User: The target is Mini-ribonuclease 3 from a Clostridiales bacterium.

Target sequence: MYSPLVWAYIGDAVYELRVRERLIEKSYAKPHTLHLRSIKLVNAKKQARILEGLEETLTEEEKTIARRARNTKNFHVPKGTSVAEYAKSTALEAVLGYHHINGNEKRKEEILEKIIILIEQNN

Starting minibinder: EYVPPSDAFLREPRGVFKARRQGLISPAEAAAIARRGLRFLRENPVHPRIREIATRQNQFYVDEQ

Structure prediction before any mutation:
């Protein structure tokens, strides 16, 4: 069984790539420009707010995964981000990584679609 | 049996690419690490679903340079 940190590492990739795909769907851009646009959407503060918006839709299994990830010690919380915000971002990523690794594609895509809706509503 | 990616591959829990997004390392530094990551993924028995998504992310940072 993989640790919550491995799940969060993979979930970071799942989240970032989906955000970049969405930005490409909306307009053409070179890789560097996509990077600059994605920074606003792929950060711990934004991910913490997204997790808060998803919490009622999570299954009991997903809530357990999120709790395990929140309880993992972290040594490098970004400046300007609270410990609580960083823990929530890790939890969101861990849920995504868990579903990706286990091949739960339908549920992974359901969660990602809700993420995109939340991102676009806050514009 | 697959093994988890090595500590060198996961040196930070969320990887070097979080550092790049935070402005802590340059595009060239991220690209160099991403090329080593692609080599690691090619040379090691990494879980196929990890290899798939990690390869795509590493390739993006190579291409950003």
């Amino acid at each position: 069984m993989y640790s919550p940190l491995v799940w969060a590492y993979i979930g970071d990739a799942v989240y970032e790539l989906r955000v970049r795909e969405r930005l490409i769907e909306k307009s053409y851009a070179k890789p560097h420009t996509l990077h600059l646009r994605s920074i606003k959407l792929v950060n711990a503060k934004k991910q913490a707010r997204i997790l808060e918006g998803l919490e009622e839709t999570l299954t009991e299994e997903e809530k357990t995964i999120a709790r395990r990830a929140r309880n993992t010690k972290n040594f490098h919380v970004p400046k300007g981000t609270s410990v609580a915000e960083y823990a929530k971002s890790t939890a969101l990523e861990a849920v995504l990584g868990y579903h990706h690794i286990n091949g739960n594609e339908k549920r992974k895509e359901e969660i990602l679609e809700k993420i995109i809706i939340l991102i676009e509503q806050n514009n | 049996e697959y093994v988890p990616p090595s500590d060198a591959f996961l040196r930070e829990p969320r990887g070097v690419f979080k550092a790049r997004r935070q402005g802590l390392i340059s595009p060239a530094e991220a690209a160099a690490i991403a090329r080593r990551g692609l080599r690691f993924l090619r040379e090691n028995p990494v879980h196929p679903r990890i290899r798939e998504i990690a390869t795509r992310q590493n390739q993006f940072y190579v291409d950003e340079q």

Expert: All structures and binding effects here are model predictions, and experiments might show otherwise.

User: Does mutating the binder from R to M at position 14, Y to F at 61 and D to E at 63 improve it?

Expert: No, it's a large predicted step backward. In helix 1, R14 hydrogen-bonds to target Y86 and T90 and pairs with E93, whereas methionine only grazes Y86. In helix 3, F61 lacks the hydroxyl that bonds to target E16. Position 63 makes no steady contact either way.

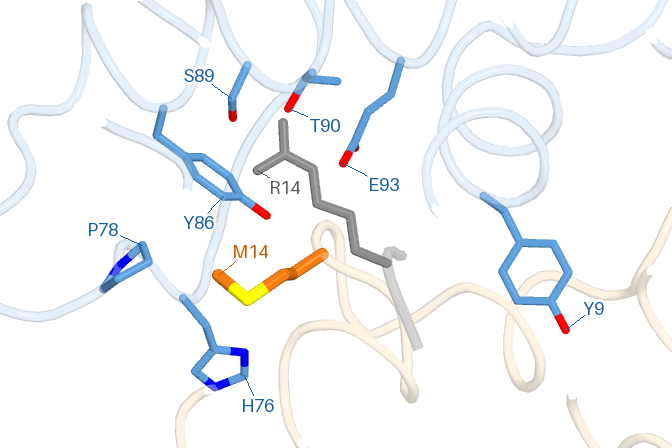
R to M at position 14, with the old side chain gray, the new one orange, and target residues including Y86, T90 and E93 blue. Here and below, any dashes link polar atoms that lie close in one sampled model; the description keeps to bonds found in a majority of the models.

User: Do L to F at position 10 and Y to L at 61 strengthen or weaken the complex?

Expert: They greatly weaken it in the prediction, leaving no reliable placement for the binder. Phenylalanine may crowd the spot L10 fills against target V6 and Y9, and leucine cannot hydrogen-bond to target E16.

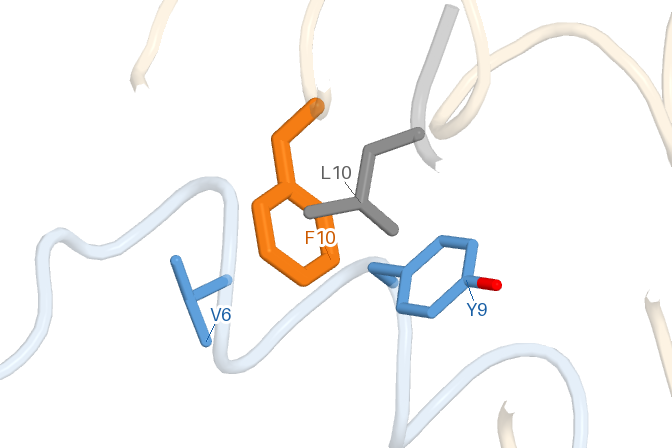
L to F at position 10, with target V6 and Y9.

User: How do R to M at position 14 and Y to F at 61 alone change affinity?

Expert: Predicted affinity falls sharply, even without the mutation at 63. M14 now lies against target L5, A8 and Y9, but that nonpolar contact apparently cannot make up for the polar bonds lost at both positions.

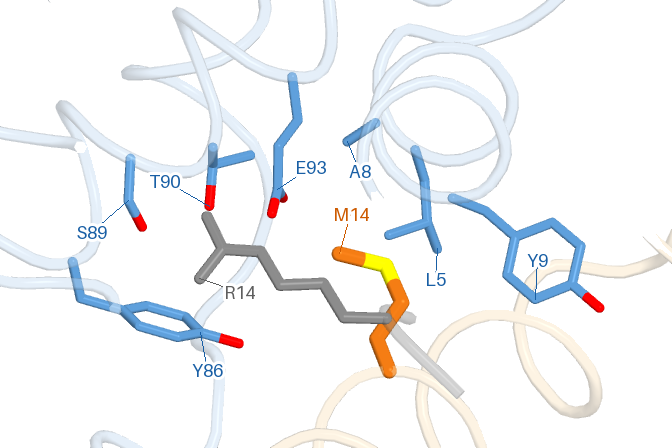
R to M at position 14, with target L5, A8, Y9, Y86 and E93.

User: Give me a call on R to K at position 49 with F to R at 60: keep, cut or indifferent?

Expert: Cut; predicted binding worsens. K49 still touches target H100 and I101 but loses arginine's hydrogen bonds to H100 and salt bridge to E105. R60 gains a salt bridge to target E16, yet puts positive charge beside target R20, where phenylalanine rested.

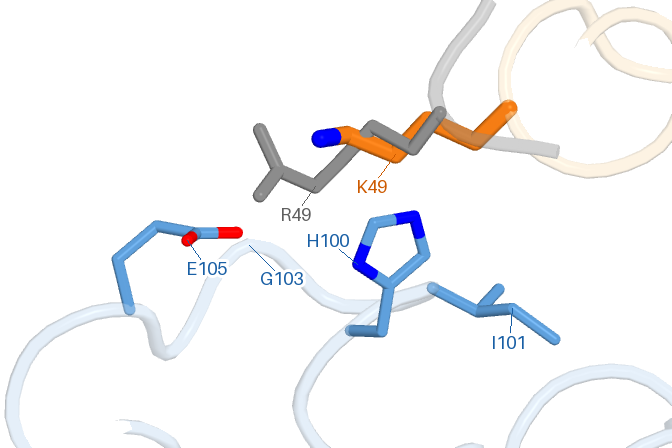
R to K at position 49, with target H100, I101, G103 and E105.

User: Is Q to F at position 22 with R to W at 56 an improvement?

Expert: No, it's predicted to be far worse. F22 shifts from target P78 to I39, V42 and N43, and W56 covers target A13, E16 and L17. However, R56's salt bridge to target E21 goes, as does binder I53's contact with target L17. Those losses may outweigh the added aromatic surface.

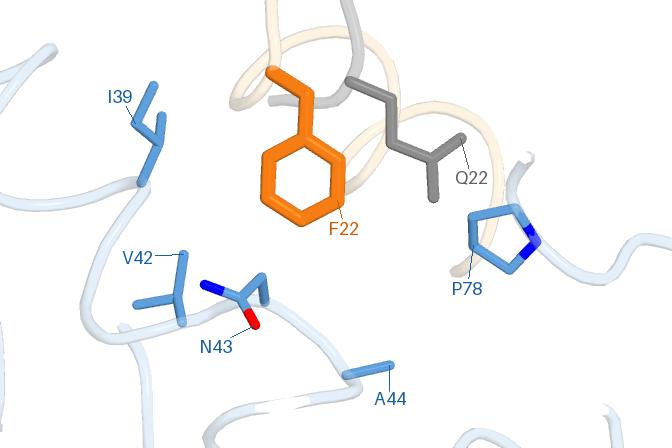
Q to F at position 22, with target I39, V42, N43 and P78.

User: Do R to V at position 49 and I to L at 53 strengthen or weaken binding?

Expert: They weaken modelled binding considerably. Valine is short and uncharged, and only brushes target H100 and I101. I53 fits against target I10, A13, V14, L17 and H100, while leucine keeps just V14 and H100, suggesting that shape matters in this hydrophobic patch.

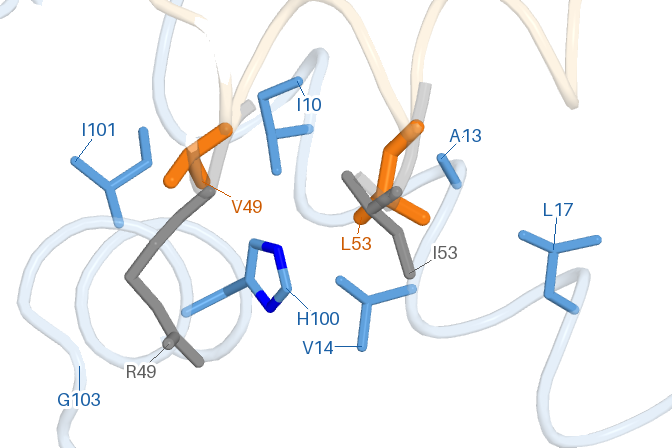
I to L at position 53 and R to V at 49, with target I10, A13, V14, L17, H100 and I101.

User: What happens to affinity with Q to Y at position 22, F to N at 60 and E to Q at 64?

Expert: It's expected to drop steeply. Y22 touches target P78 just as glutamine does. Small, polar N60 gives up most of the contact with target R20, and Q64 loses the hydrogen bond to target H35, so the end of helix 3 probably loosens.

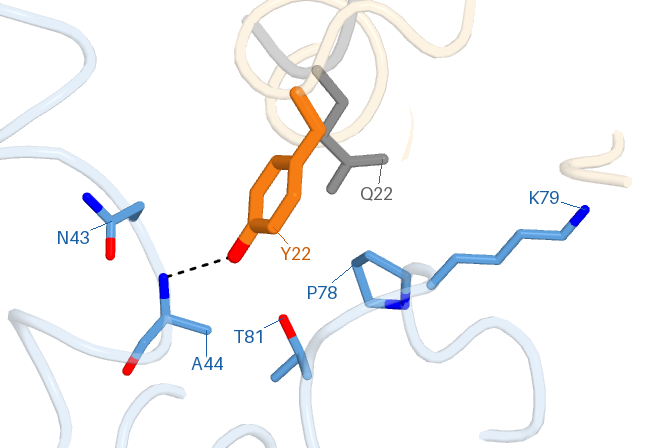
Q to Y at position 22, with target N43, P78 and K79.

User: Keep or cut L to A at position 10, R to E at 11 and L to E at 24?

Expert: Keep; predicted binding improves, and this becomes the working design. A10 still meets target V6 and Y9. The other two positions join the interface: E11 touches target L5 and F75 and hydrogen-bonds to Y86, while loop residue E24 bonds to the backbone of target K79 and G80. Binder D7 also gains a bond to target S3. Alanine may let helix 1 settle closer, but the three mutations' effects can't be separated.

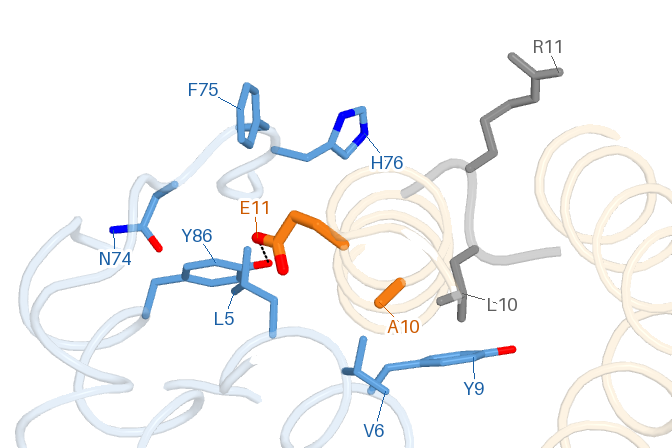
L to A at position 10 and R to E at 11, with target L5, V6, Y9, F75 and Y86.

User: Do F to L at position 9, A to Y at 10 and R to L at 14 improve on the working design?

Expert: No, the prediction is much worse, with no dependable binding arrangement. F9 has little contact to lose. More likely, tyrosine is too bulky beside target V6 and Y9, or the loss of R14's polar bonds unseats the helix.

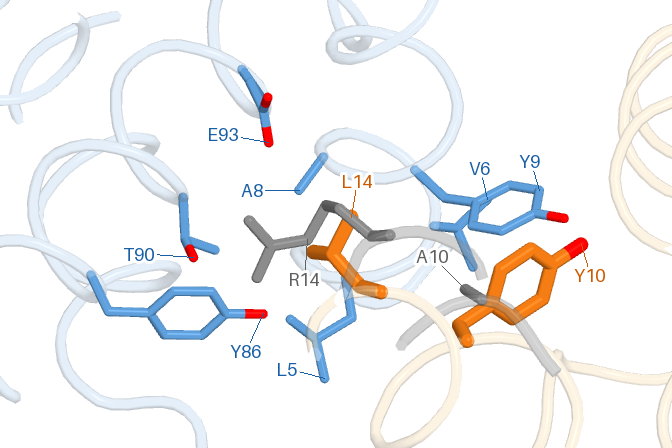
R to L at position 14 and A to Y at 10, with target V6, Y9, Y86, T90 and E93.

User: Do E to R at position 11, A to V at 54 and Q to H at 57 strengthen or weaken the complex?

Expert: Neither, by the prediction, so the working design stays. R11 trades the bond to target Y86 for one to K73's backbone. V54 keeps the contact with target Y9, and H57 still bonds to target E16, though no longer to D12. These look like comparable exchanges.

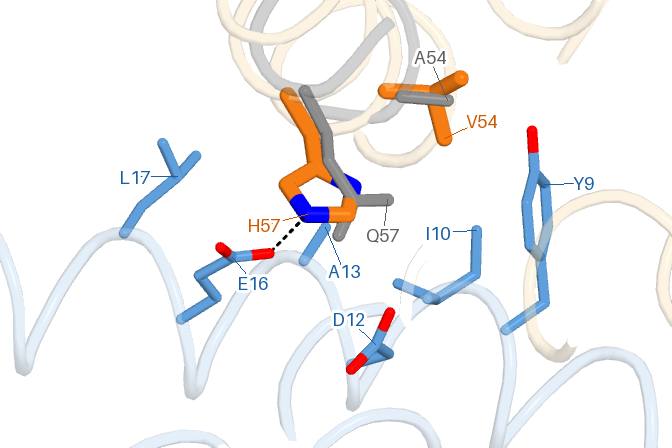
Q to H at position 57 and A to V at 54, with target Y9, D12, A13 and E16.

User: How do Y to R at position 2, E to D at 24 and I to M at 50 affect affinity?

Expert: Predicted affinity is about unchanged, and they aren't carried forward. Position 2 contributes little contact either way. The shorter D24 loses the bonds to the target's backbone, while M50 keeps target I10 and trades Y2 and I101 for Y9. The E24 bonds may therefore be dispensable.

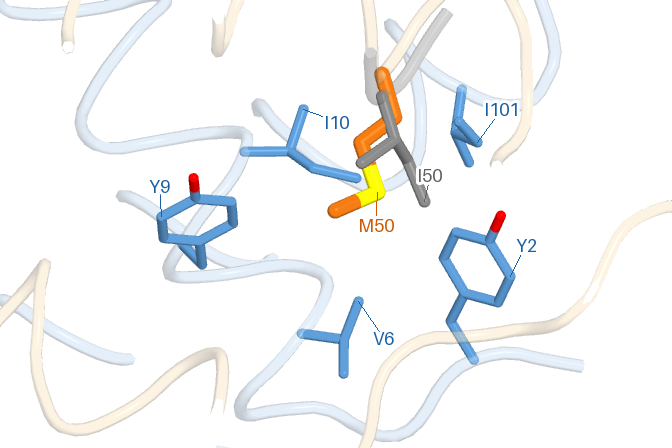
I to M at position 50, with target Y2, Y9, I10 and I101.

User: What's the call on V to A at position 16 with Y to D at 61?

Expert: Cut; predicted binding is far worse, and the binder's placement becomes uncertain. Binder V16 has no steady target contact, so suspicion falls on D61, which would bring negative charge toward target E16 in place of a hydrogen bond.

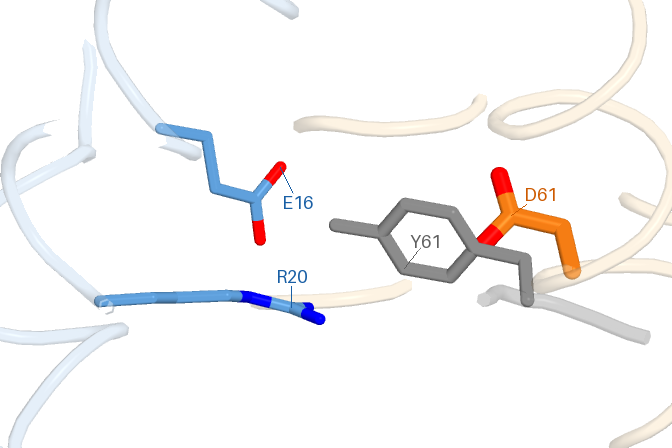
Y to D at position 61, with target E16 and R20.

User: Is P to D at position 5 with A to Q at 10 an improvement?

Expert: No, it's a predicted step backward. D5 gains hydrogen bonds to target S3, but binder D7 loses its own. Q10 leaves target V6 and Y9, and binder E11 loses its bond to target Y86. A longer, polar side chain seems to suit position 10 poorly.

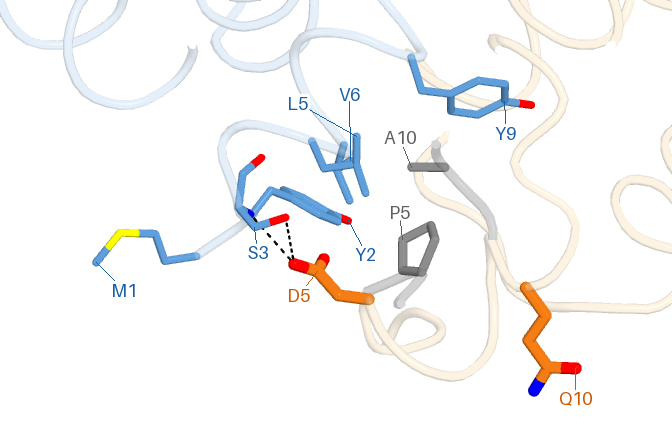
P to D at position 5 and A to Q at 10, with target Y2, S3, V6 and Y9.

User: Do R to L at position 14 and Y to L at 61 strengthen or weaken binding?

Expert: They're predicted to weaken it. L14 touches target A8 and D12 but cannot bond to Y86, T90 or E93, and L61 loses target E16. Binder K18's salt bridge to target D12 also disappears. Nonpolar side chains again appear ill matched to these acidic sites.

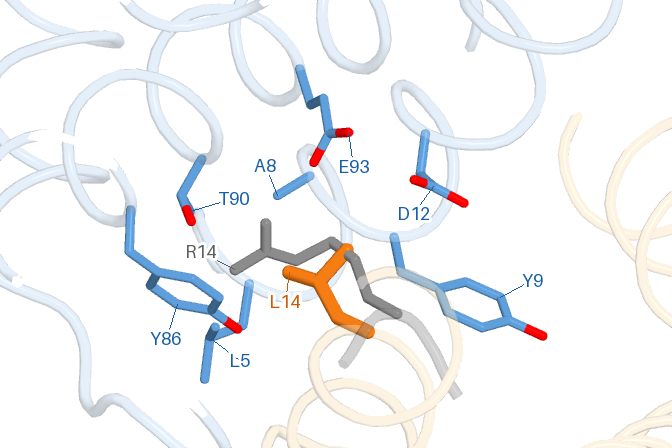
R to L at position 14, with target A8, D12, Y86, T90 and E93.

User: How do Q to E at position 57 and Y to I at 61 change affinity?

Expert: They lower predicted affinity greatly. Glutamine's amide donates hydrogen bonds to target D12 and E16, whereas glutamate loses both and probably repels E16. I61 makes no lasting contact, so E16 loses two partners at once.

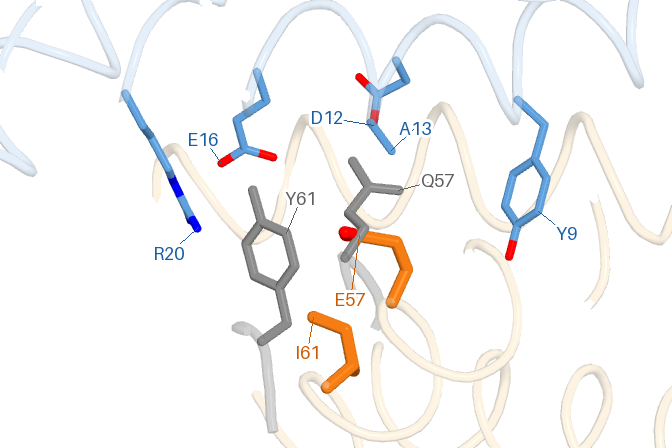
Q to E at position 57 and Y to I at 61, with target D12, A13 and E16.

User: Keep or cut I to G at position 53 with Y to M at 61?

Expert: Cut; modelled binding is much worse. Glycine vacates the hydrophobic patch around target V14 and L17 and may destabilize helix 3. M61, like the other replacements there, offers no bond to target E16.

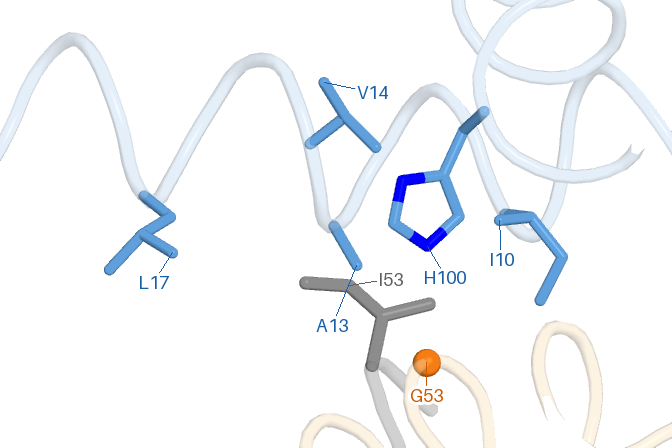
I to G at position 53, with target I10, A13, V14, L17 and H100.

User: Are A to G at position 10, R to P at 14 and N to E at 58 an improvement?

Expert: No, they're predicted to be far worse, with no trustworthy bound structure. Glycine and proline could both disrupt helix 1, and proline removes R14's bonding groups. N58's hydrogen bond to target Y9 is also at risk.

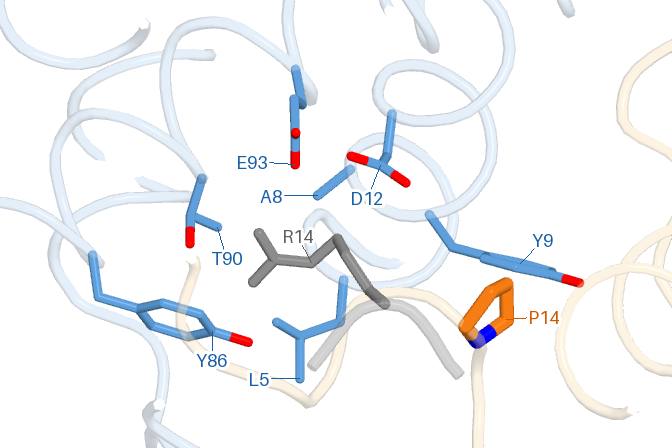
R to P at position 14, laid onto the earlier design's pose, with target Y9, Y86, T90 and E93.

User: Do P to H at position 13 and F to I at 60 strengthen or weaken the complex?

Expert: They strengthen the predicted complex, and both enter the working design. H13 still lies against target Y9, and I60 against target R20, so their own contacts don't explain the gain. Removing proline may relax helix 1, where R14 gains a bond to target S89 and R21 reaches target I39.

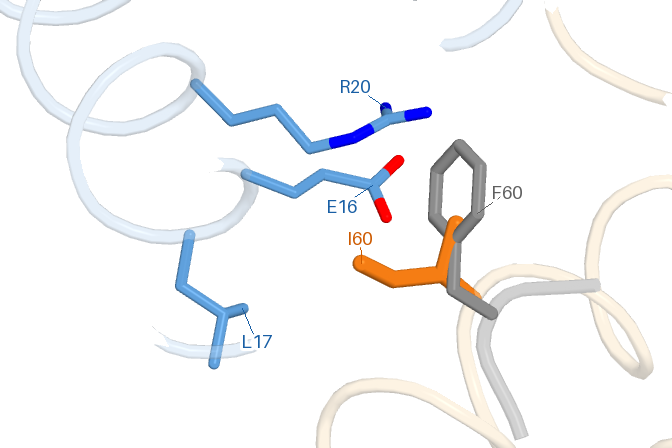
F to I at position 60, with target E16, L17 and R20.

User: What do V to G at position 16 and Q to A at 22 do to affinity?

Expert: They raise predicted affinity, and both are kept. Position 16 makes no steady contact, and A22 only skims target P78, where glutamine's contacts were already faint. Binder R20 gains a hydrogen bond to target H35, and binder H47 meets target I101. Smaller side chains may permit a subtle adjustment, though the cause is unclear.

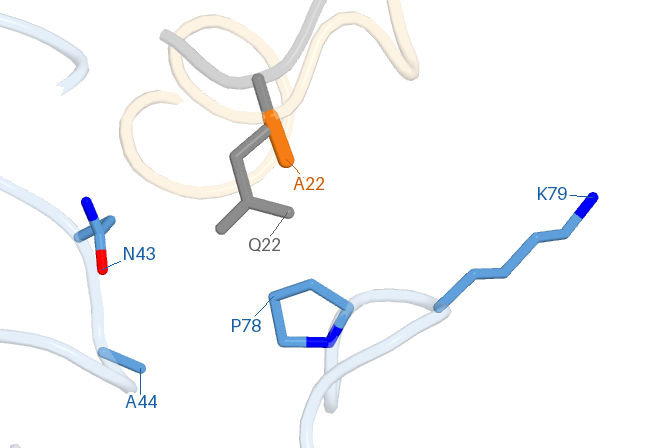
Q to A at position 22, with target N43, A44, P78 and K79.

User: Which design is best overall?

Expert: That working design, which is predicted to bind far better than the start: EYVPPSDAFAEEHRGGFKARRAGEISPAEAAAIARRGLRFLRENPVHPRIREIATRQNQIYVDEQ

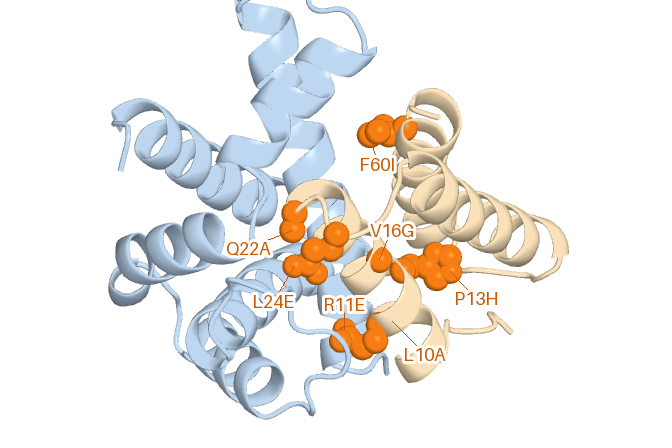
The final complex, with the target pale blue, the binder pale orange and side chains that differ from the start as orange spheres.

User: What does this target want from a binder?

Expert: The predictions favor positive charges and hydrogen-bond donors facing the target's acidic D12, E16 and E93. Binder R14, K18 and R21 supply these from helix 1, and Q57 and Y61 from helix 3, with histidine apparently tolerated at 57. Binder R49 and R56 add salt bridges to target E105 and E21.

The target's nonpolar surface favors fitted side chains: isoleucine at binder position 53, isoleucine or methionine at 50, and small alanine at 10. Isoleucine suits 60, alanine suits 22, and glutamate at 11 extends the interface to target F75 and Y86.

The predictions disfavor nonpolar replacements for R14 or Y61, acidic residues at 57 or 61, shorter side chains at 49, and aromatics at 10 or 22. Because mutations always come in groups here, each single-position preference is an inference.